The target was a PemK/MazF family toxin of a type II toxin-antitoxin system from Spirochaetota: MIEQGQIYWLKEPLEVEKANSIKHPQVVIQHTAINESRIDTVVVCGISTNMARAFDVGNVLLTIGEAGLEKESFVAVGQVSVINKSQFGTMIGKLENFRVQEILDGIMFRARRLKE

The starting binder was this nanobody: QVQLQESGGGLVQAGGSLRLSCAASGRTSSILRAGWFRQAPGKEREFVAAINWIEGTTYDADSVKGRFAISRDNAKNTVYLQMNSLKPEDTAVYYCAAIALEREGGLVINETYWGQGTQVTVSS

Here is the predicted structure of the unmutated complex.
Amino acid sequence: MIEQGQIYWLKEPLEVEKANSIKHPQVVIQHTAINESRIDTVVVCGISTNMARAFDVGNVLLTIGEAGLEKESFVAVGQVSVINKSQFGTMIGKLENFRVQEILDGIMFRARRLKE
Amino acid sequence: QVQLQESGGGLVQAGGSLRLSCAASGRTSSILRAGWFRQAPGKEREFVAAINWIEGTTYDADSVKGRFAISRDNAKNTVYLQMNSLKPEDTAVYYCAAIALEREGGLVINETYWGQGTQVTVSS
């Protein structure tokens, strides 16, 4: 069952050349009650190790080892996507609820500050 | 809540060195990351280096790797950029940045603060 705060790798794209593929973990931000419904899609947010982008407004810095992430990472609040449930690959771990709230806060804050 | 002040810029010949400093003031206990960015005229601001304020791990842009080194002095709330083997293409305004944890309007967010910048000019 897919729950809010869970972190997944996505499955490899079958039809796309690897040169254009971006592979990084995704954290589920969609409320768990919606995930339990018959809706086939889930709202996720990208997780990155690209420290240049860590300074973008509203991103959430994660610690090494948090939720099973081996490298120092951050949640990129500008990388919100809609993913089909069938695209989820290996589960890495799960963030604490207060960290998910920080992600949601960061998304909202970034939306308020977009003209910068 | 965090103020950043850069210093140490100037004119230097190619192959030379400079050390930039960035002094942080205000609520410095909330700083999580610090870094340096640079912007040449007519170009977008680009990443140079970053440091984890708590653990001290560093990250460098490929264009400066092996030539620049970021460091910090926690006692002085200061971050440094040691720039060696300078090239004319390093000419830019260098900006200090810090990410700090803030509580704003009921939200808990990571805010990014910027200094006003310091000019580095590398002549050939």

Let's look at the site, numbering each chain sequentially rather than by an antibody scheme. On one side lay the target's helical M51, A52, A54 and F55, with L61 and E72 in loops. The binder met these with all three CDRs and two framework phenylalanines. On the other side, CDR3 ran along a helical stretch bearing the target's E102, D105, M108, F109 and R113.

Every structure and binding effect here was a computed estimate, plausible perhaps, but never measured. Each variant was built on the best design so far, which we'll call the baseline.

## V108H

The binder's V108, in CDR3, rested against the target's E102 and made a backbone hydrogen bond to D105. With histidine there, the modelled interaction was about as strong as before. The E102 contact went but the bond stayed, suggesting that the main chain mattered more than the side chain. Valine was retained.

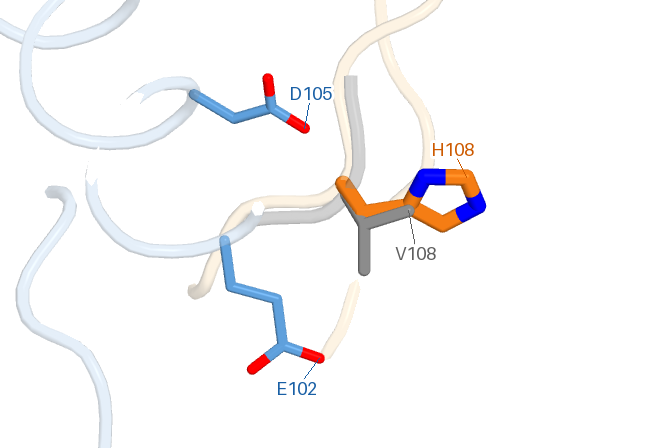
V108H beside the target's E102 and D105, with the old side chain gray, the new one orange and target residues blue. The close-ups each come from a single predicted structure, whose polar contacts are dashed; the discussion ignores those that don't recur across predictions.

## I99L

In CDR3, I99 lay against the target's A54, F55 and L61. Swapping it for its isomer, leucine, was expected to reduce affinity sharply. Leucine still reached F55 and L61 but missed A54, and the binder's E111 lost touch with the target's F109. Isoleucine branches closer to the backbone, and that shape probably suited this hydrophobic patch, so it stayed.

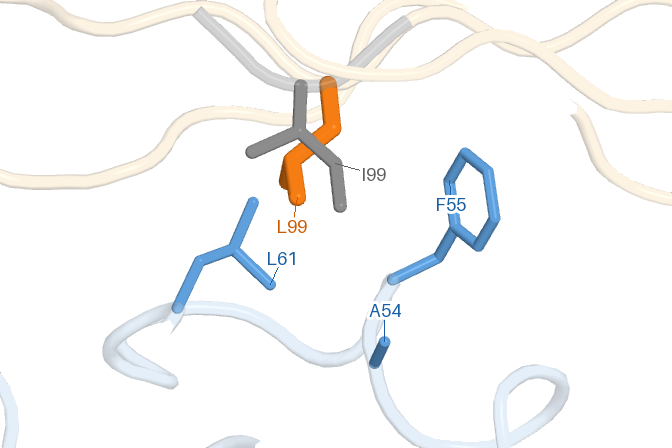
I99L with the target's A54, F55 and L61.

## G35R

G35, in the binder's CDR1, only grazed the target's F55. Arginine made the modelled interaction far weaker. No reliable binding pose emerged, perhaps because a long, charged side chain had nowhere to go beside that ring.

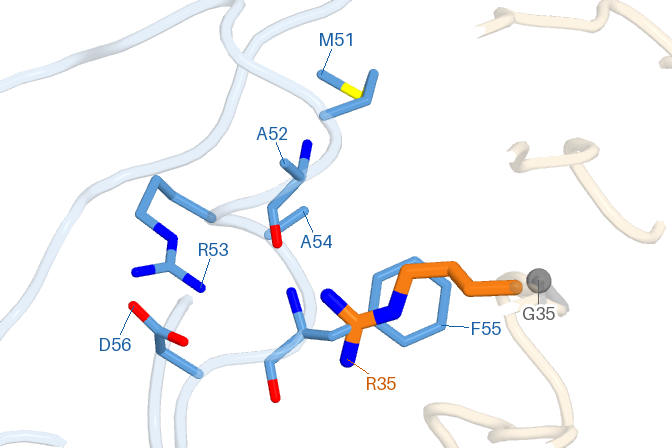
G35R laid onto the earlier design's pose, with target residues M51 through D56.

## G35H

Next, the same glycine at the edge of the target's F55 became histidine. Predicted affinity fell steeply, and again the complex could not be placed with confidence. Histidine is shorter and usually neutral, so crowding seemed a likelier cause than charge alone. The baseline kept its glycine.

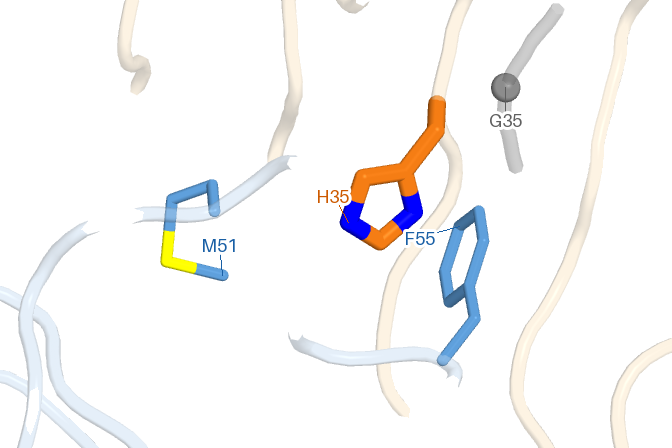
G35H near the target's M51 and F55.

## T57Y

T57, in CDR2, just brushed the target's E72. Tyrosine here left expected affinity essentially unchanged. Its ring reached the target's I64, while the binder's N110 shifted its hydrogen bond from the backbone of target N59 to that of L61. The added contact may have been too peripheral to help, and it was not adopted.

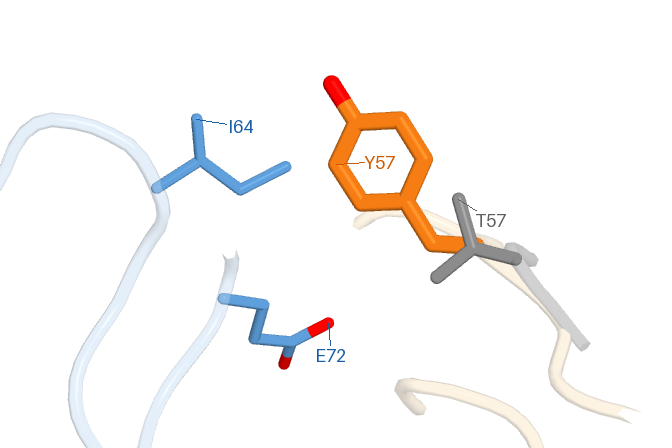
T57Y with the target's I64 and E72.

## A50M

The small A50 of CDR2 sat against the target's F55. Lengthening it to methionine made little difference to the modelled interaction. Methionine touched the target's F55, L61 and E72, but the binder's F47 left A52, and its E111 lost both F109 and a salt bridge to R113. Gains and losses plausibly cancelled, and alanine remained.

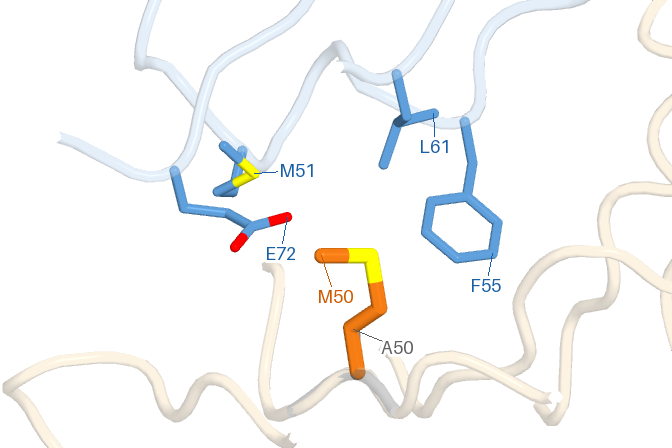
A50M with the target's M51, F55, L61 and E72, the old binder laid onto the new pose.

## L101R

L101, in CDR3, had no consistent contact with the target. Substituting arginine was expected to enhance affinity. It formed a salt bridge with the target's E102, although the binder's E111 slipped off F109. A long, positive side chain had apparently put an idle position to work against an acidic neighbor. This variant became the baseline.

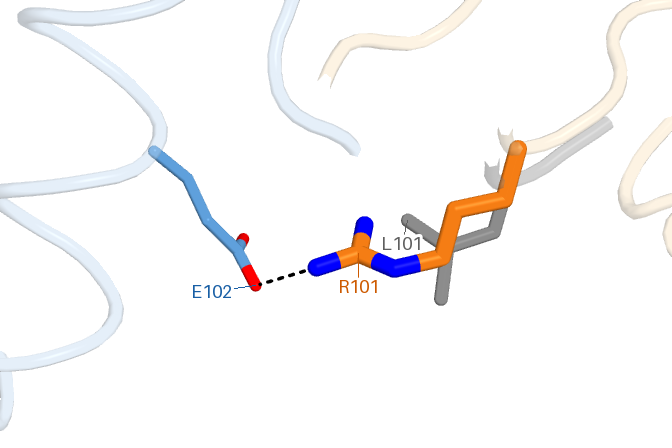
L101R and the target's E102.

## R33M

In CDR1, R33 leaned on the target's L61 and formed a salt bridge with E72. With methionine, the modelled interaction held roughly steady. Both contacts disappeared, but the new side chain settled against the target's M51 and F55, so hydrophobic packing probably made up the difference. Arginine stayed.

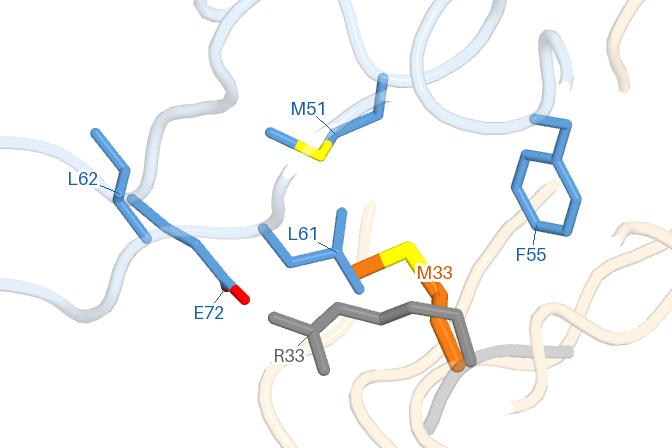
R33M among the target's M51, F55, L61, L62 and E72.

## E104I

The binder's E104, in CDR3, lay against the target's F109. Isoleucine brought no appreciable change in predicted affinity and was not kept. It touched the same ring, suggesting that either side chain offered enough carbon surface for this contact.

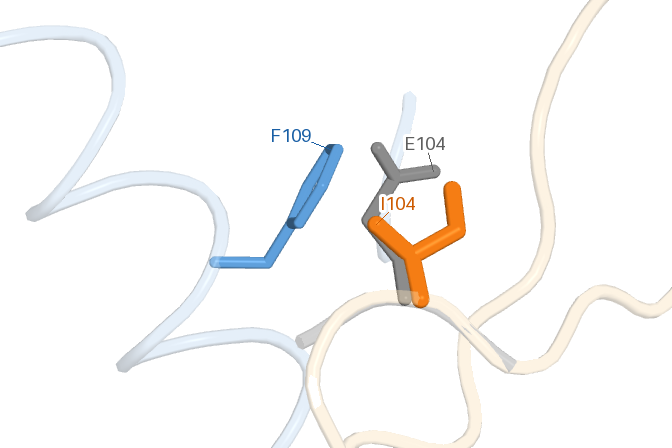
E104I beside the target's F109.

## E111H

Further along CDR3, E111 was paired by charge with the target's R113. When it became histidine, the modelled interaction was neither clearly stronger nor weaker. The salt bridge gave way to glancing contacts with the target's V57 and F109. That bridge may have been worth little, as is common where water competes for charges. The baseline stood.

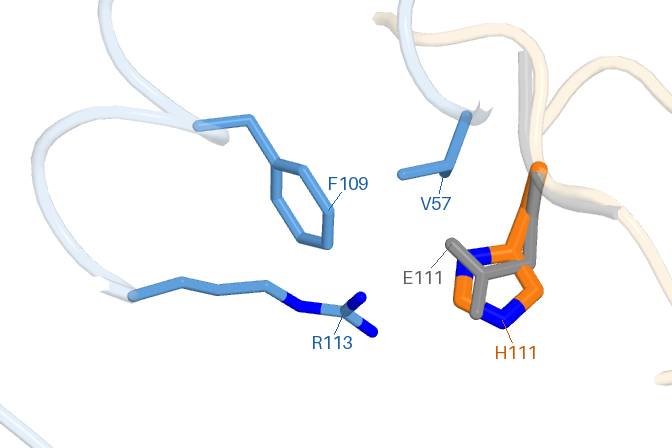
E111H with the target's V57, F109 and R113.

## I109V

I109 of CDR3 nestled against the target's D105 and F109. Trimming it to valine left predicted affinity about level. Valine held both contacts, and the binder's E111 regained F109, so the extra carbon seemed dispensable. With no gain, isoleucine remained.

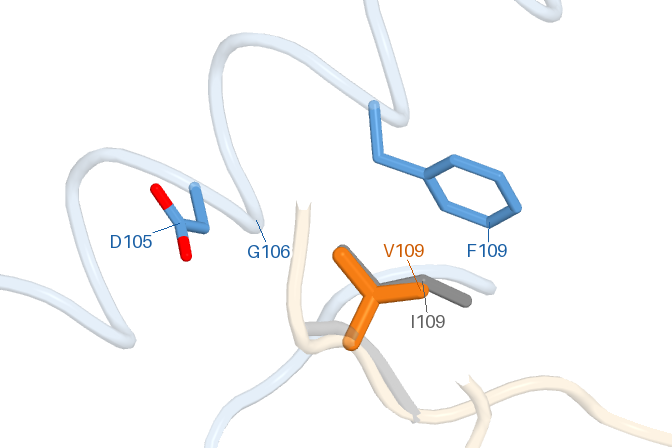
I109V with the target's D105, G106 and F109.

## G35R with R101 present

Arginine was tried again at the binder's G35, which still only skimmed the target's F55. A large drop in affinity was predicted, with no dependable pose. The salt bridge added in CDR3 apparently could not offset crowding here.

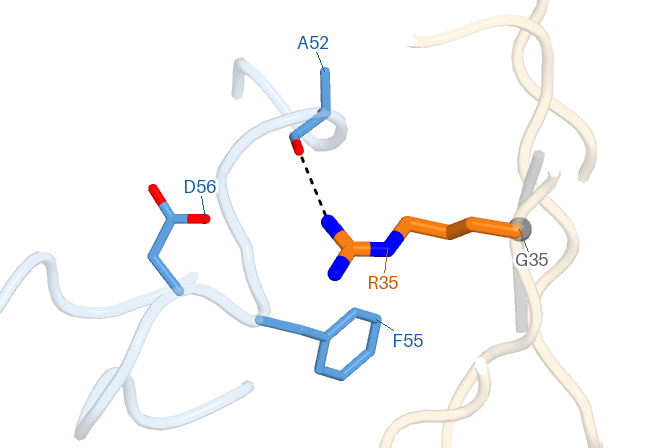
G35R near the target's A52, F55 and D56.

## G35W

Could tryptophan build on that glycine's faint contact with the target's F55? The modelled interaction became much weaker, and the pose was again uncertain. Aromatic rings can pack well together, but only given room, which this position seemed to lack. Neither this variant nor the preceding one was kept.

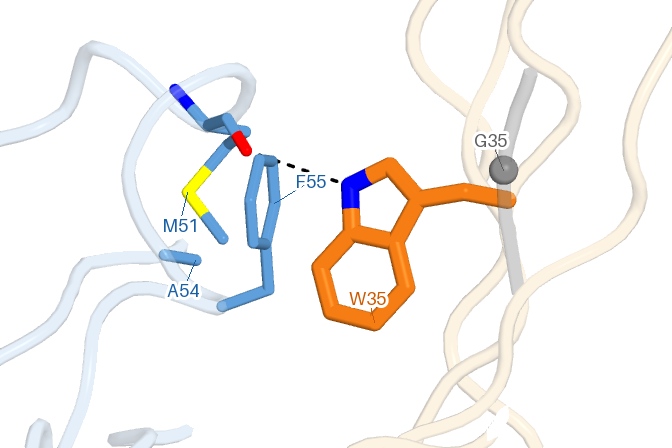
G35W near the target's M51, A54 and F55.

## V108S

In this baseline, the binder's V108 held the target only through its backbone hydrogen bond to D105. Serine was expected to leave affinity much as it was. The bond survived, and the binder's R101 additionally packed against the target's E102. As with histidine, the main chain seemed to do the work. Valine stayed.

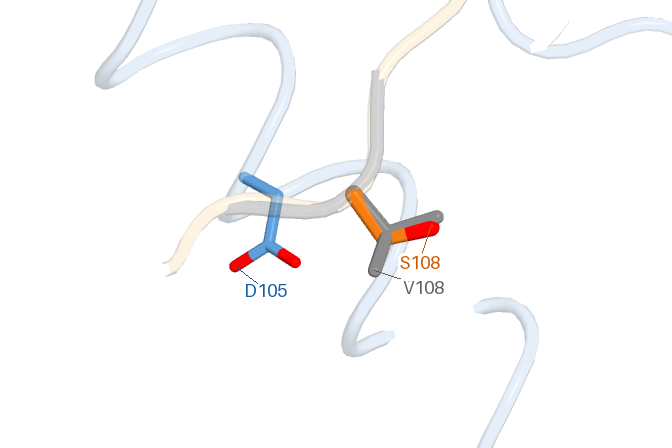
V108S beside the target's D105.

## R33A

Back in CDR1, R33, with its contact to the target's L61 and salt bridge to E72, was cut down to alanine. The modelled interaction got weaker, so arginine was retained. Alanine scarcely reached L61. Since methionine had been tolerated, the likely problem was losing the charge pair without any replacement packing.

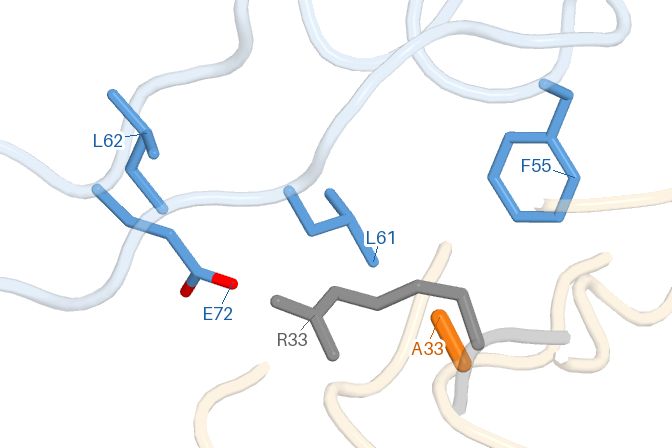
R33A with the target's F55, L61, L62 and E72.

## N110H

The binder's N110, in CDR3, hydrogen-bonded to the target's backbone at G58 and N59. Histidine made the modelled interaction stronger. It traded those bonds for packing on the target's V60 and L61, plus hydrogen bonds to the L61 backbone and E102. A ring that both packs and bonds probably suited this junction of loop and helix.

Other contacts shifted too. The binder's V108 regained the target's E102, and its E55 no longer sat close to the like-charged E72, while its E104 lost F109 and its G105 lost a backbone bond to R112. L101R+N110H became the baseline.

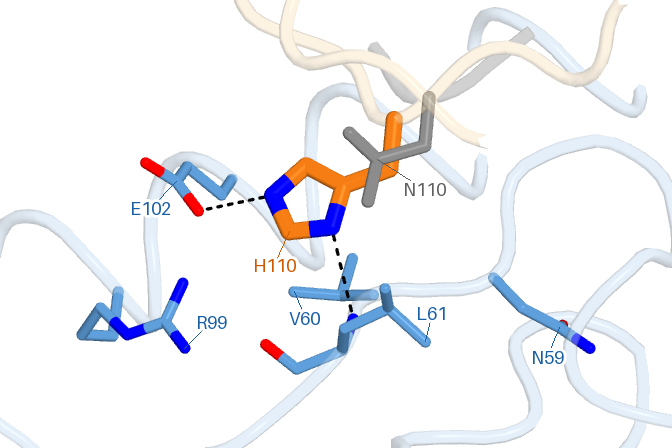
N110H among the target's N59, V60, L61, R99 and E102.

## G35N

The binder's G35, still in marginal contact with the target's F55, was changed to asparagine. This was expected to reduce affinity greatly and was not kept. Asparagine did pack against F55, and the binder's R33 picked up M51. However, the binder's A50, N52 and I109 lost their packing on the target's F55, E72 and D105, respectively. Even a modest side chain seemed to unseat the surrounding interface.

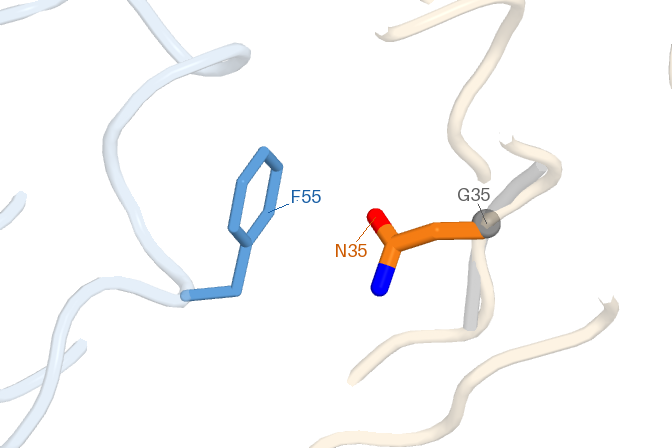
G35N beside the target's F55.

## V108S with H110 present

The binder's V108 now both touched the target's E102 and bonded through its backbone to D105. With serine, predicted affinity hardly moved, and the baseline stood. Only the backbone bond remained, and the binder's H110 also lost its hydrogen bond to E102. That hinted that H110's benefit came more from its contacts with the target loop.

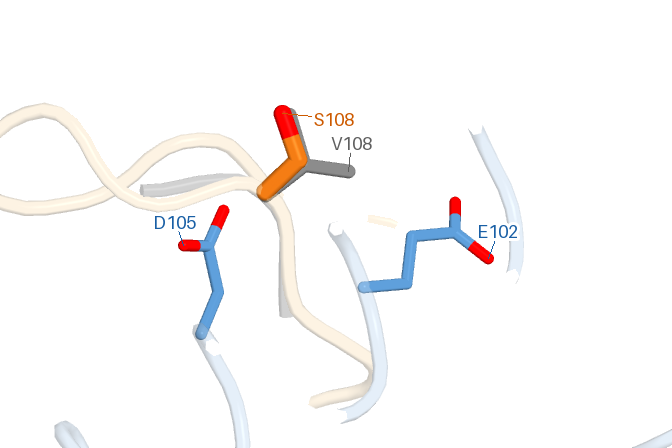
V108S with the target's E102 and D105.

## I109V with H110 present

The binder's I109, still against the target's D105 and F109, was again shortened to valine. The modelled interaction kept about the same strength. Valine held F109 but lost D105, while the binder's G105 recovered its backbone bond to R112 and E111 touched F109. These small exchanges probably balanced out, and isoleucine stayed.

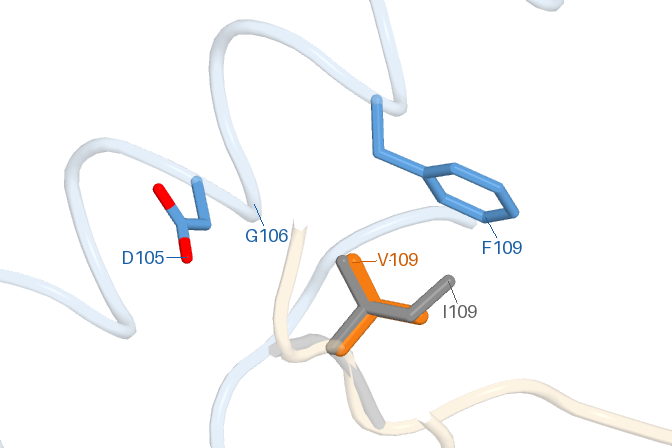
I109V alongside the target's D105, G106 and F109.

## The resulting design

The best design overall was L101R+N110H, with a confidently modelled interface and a predicted interaction far stronger than at the start. Its sequence was: QVQLQESGGGLVQAGGSLRLSCAASGRTSSILRAGWFRQAPGKEREFVAAINWIEGTTYDADSVKGRFAISRDNAKNTVYLQMNSLKPEDTAVYYCAAIAREREGGLVIHETYWGQGTQVTVSS

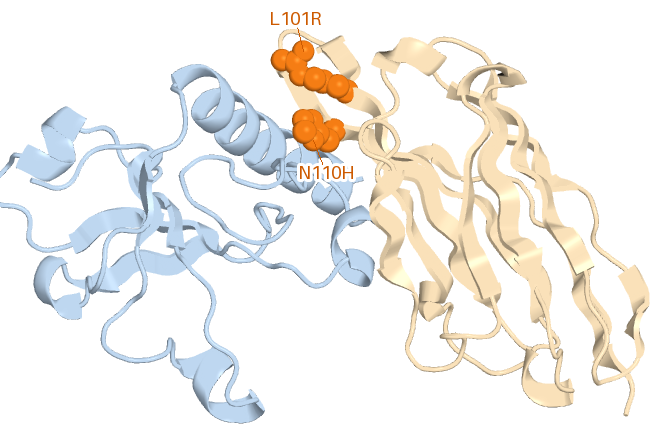
The whole final complex, with the target pale blue, the binder pale orange and the substituted side chains as orange spheres.

So what did this target want? The predictions favored a close hydrophobic fit around its F55 and L61, supplied by binder residues including L32, F37, A50, A97 and especially I99. The target's E72 was met by the binder's N52, Y59 and R33, and position 33 seemed to need a long side chain, either charged or hydrophobic. The predicted gains came from arginine at binder position 101, pairing with the target's E102, and histidine at 110, packing and bonding against the V60–L61 loop.

Along the target's D105–R113 stretch, the predictions were more forgiving. Binder position 108 worked mainly through its backbone, 109 accepted either branched hydrophobic residue tried, and 104 and 111 each tolerated losing their negative charge. Extra bulk at 50 or 57 brought no predicted benefit. What the predictions argued against was shrinking 33 to alanine, reshaping 99 to leucine, and crowding the target's F55 by replacing the binder's G35.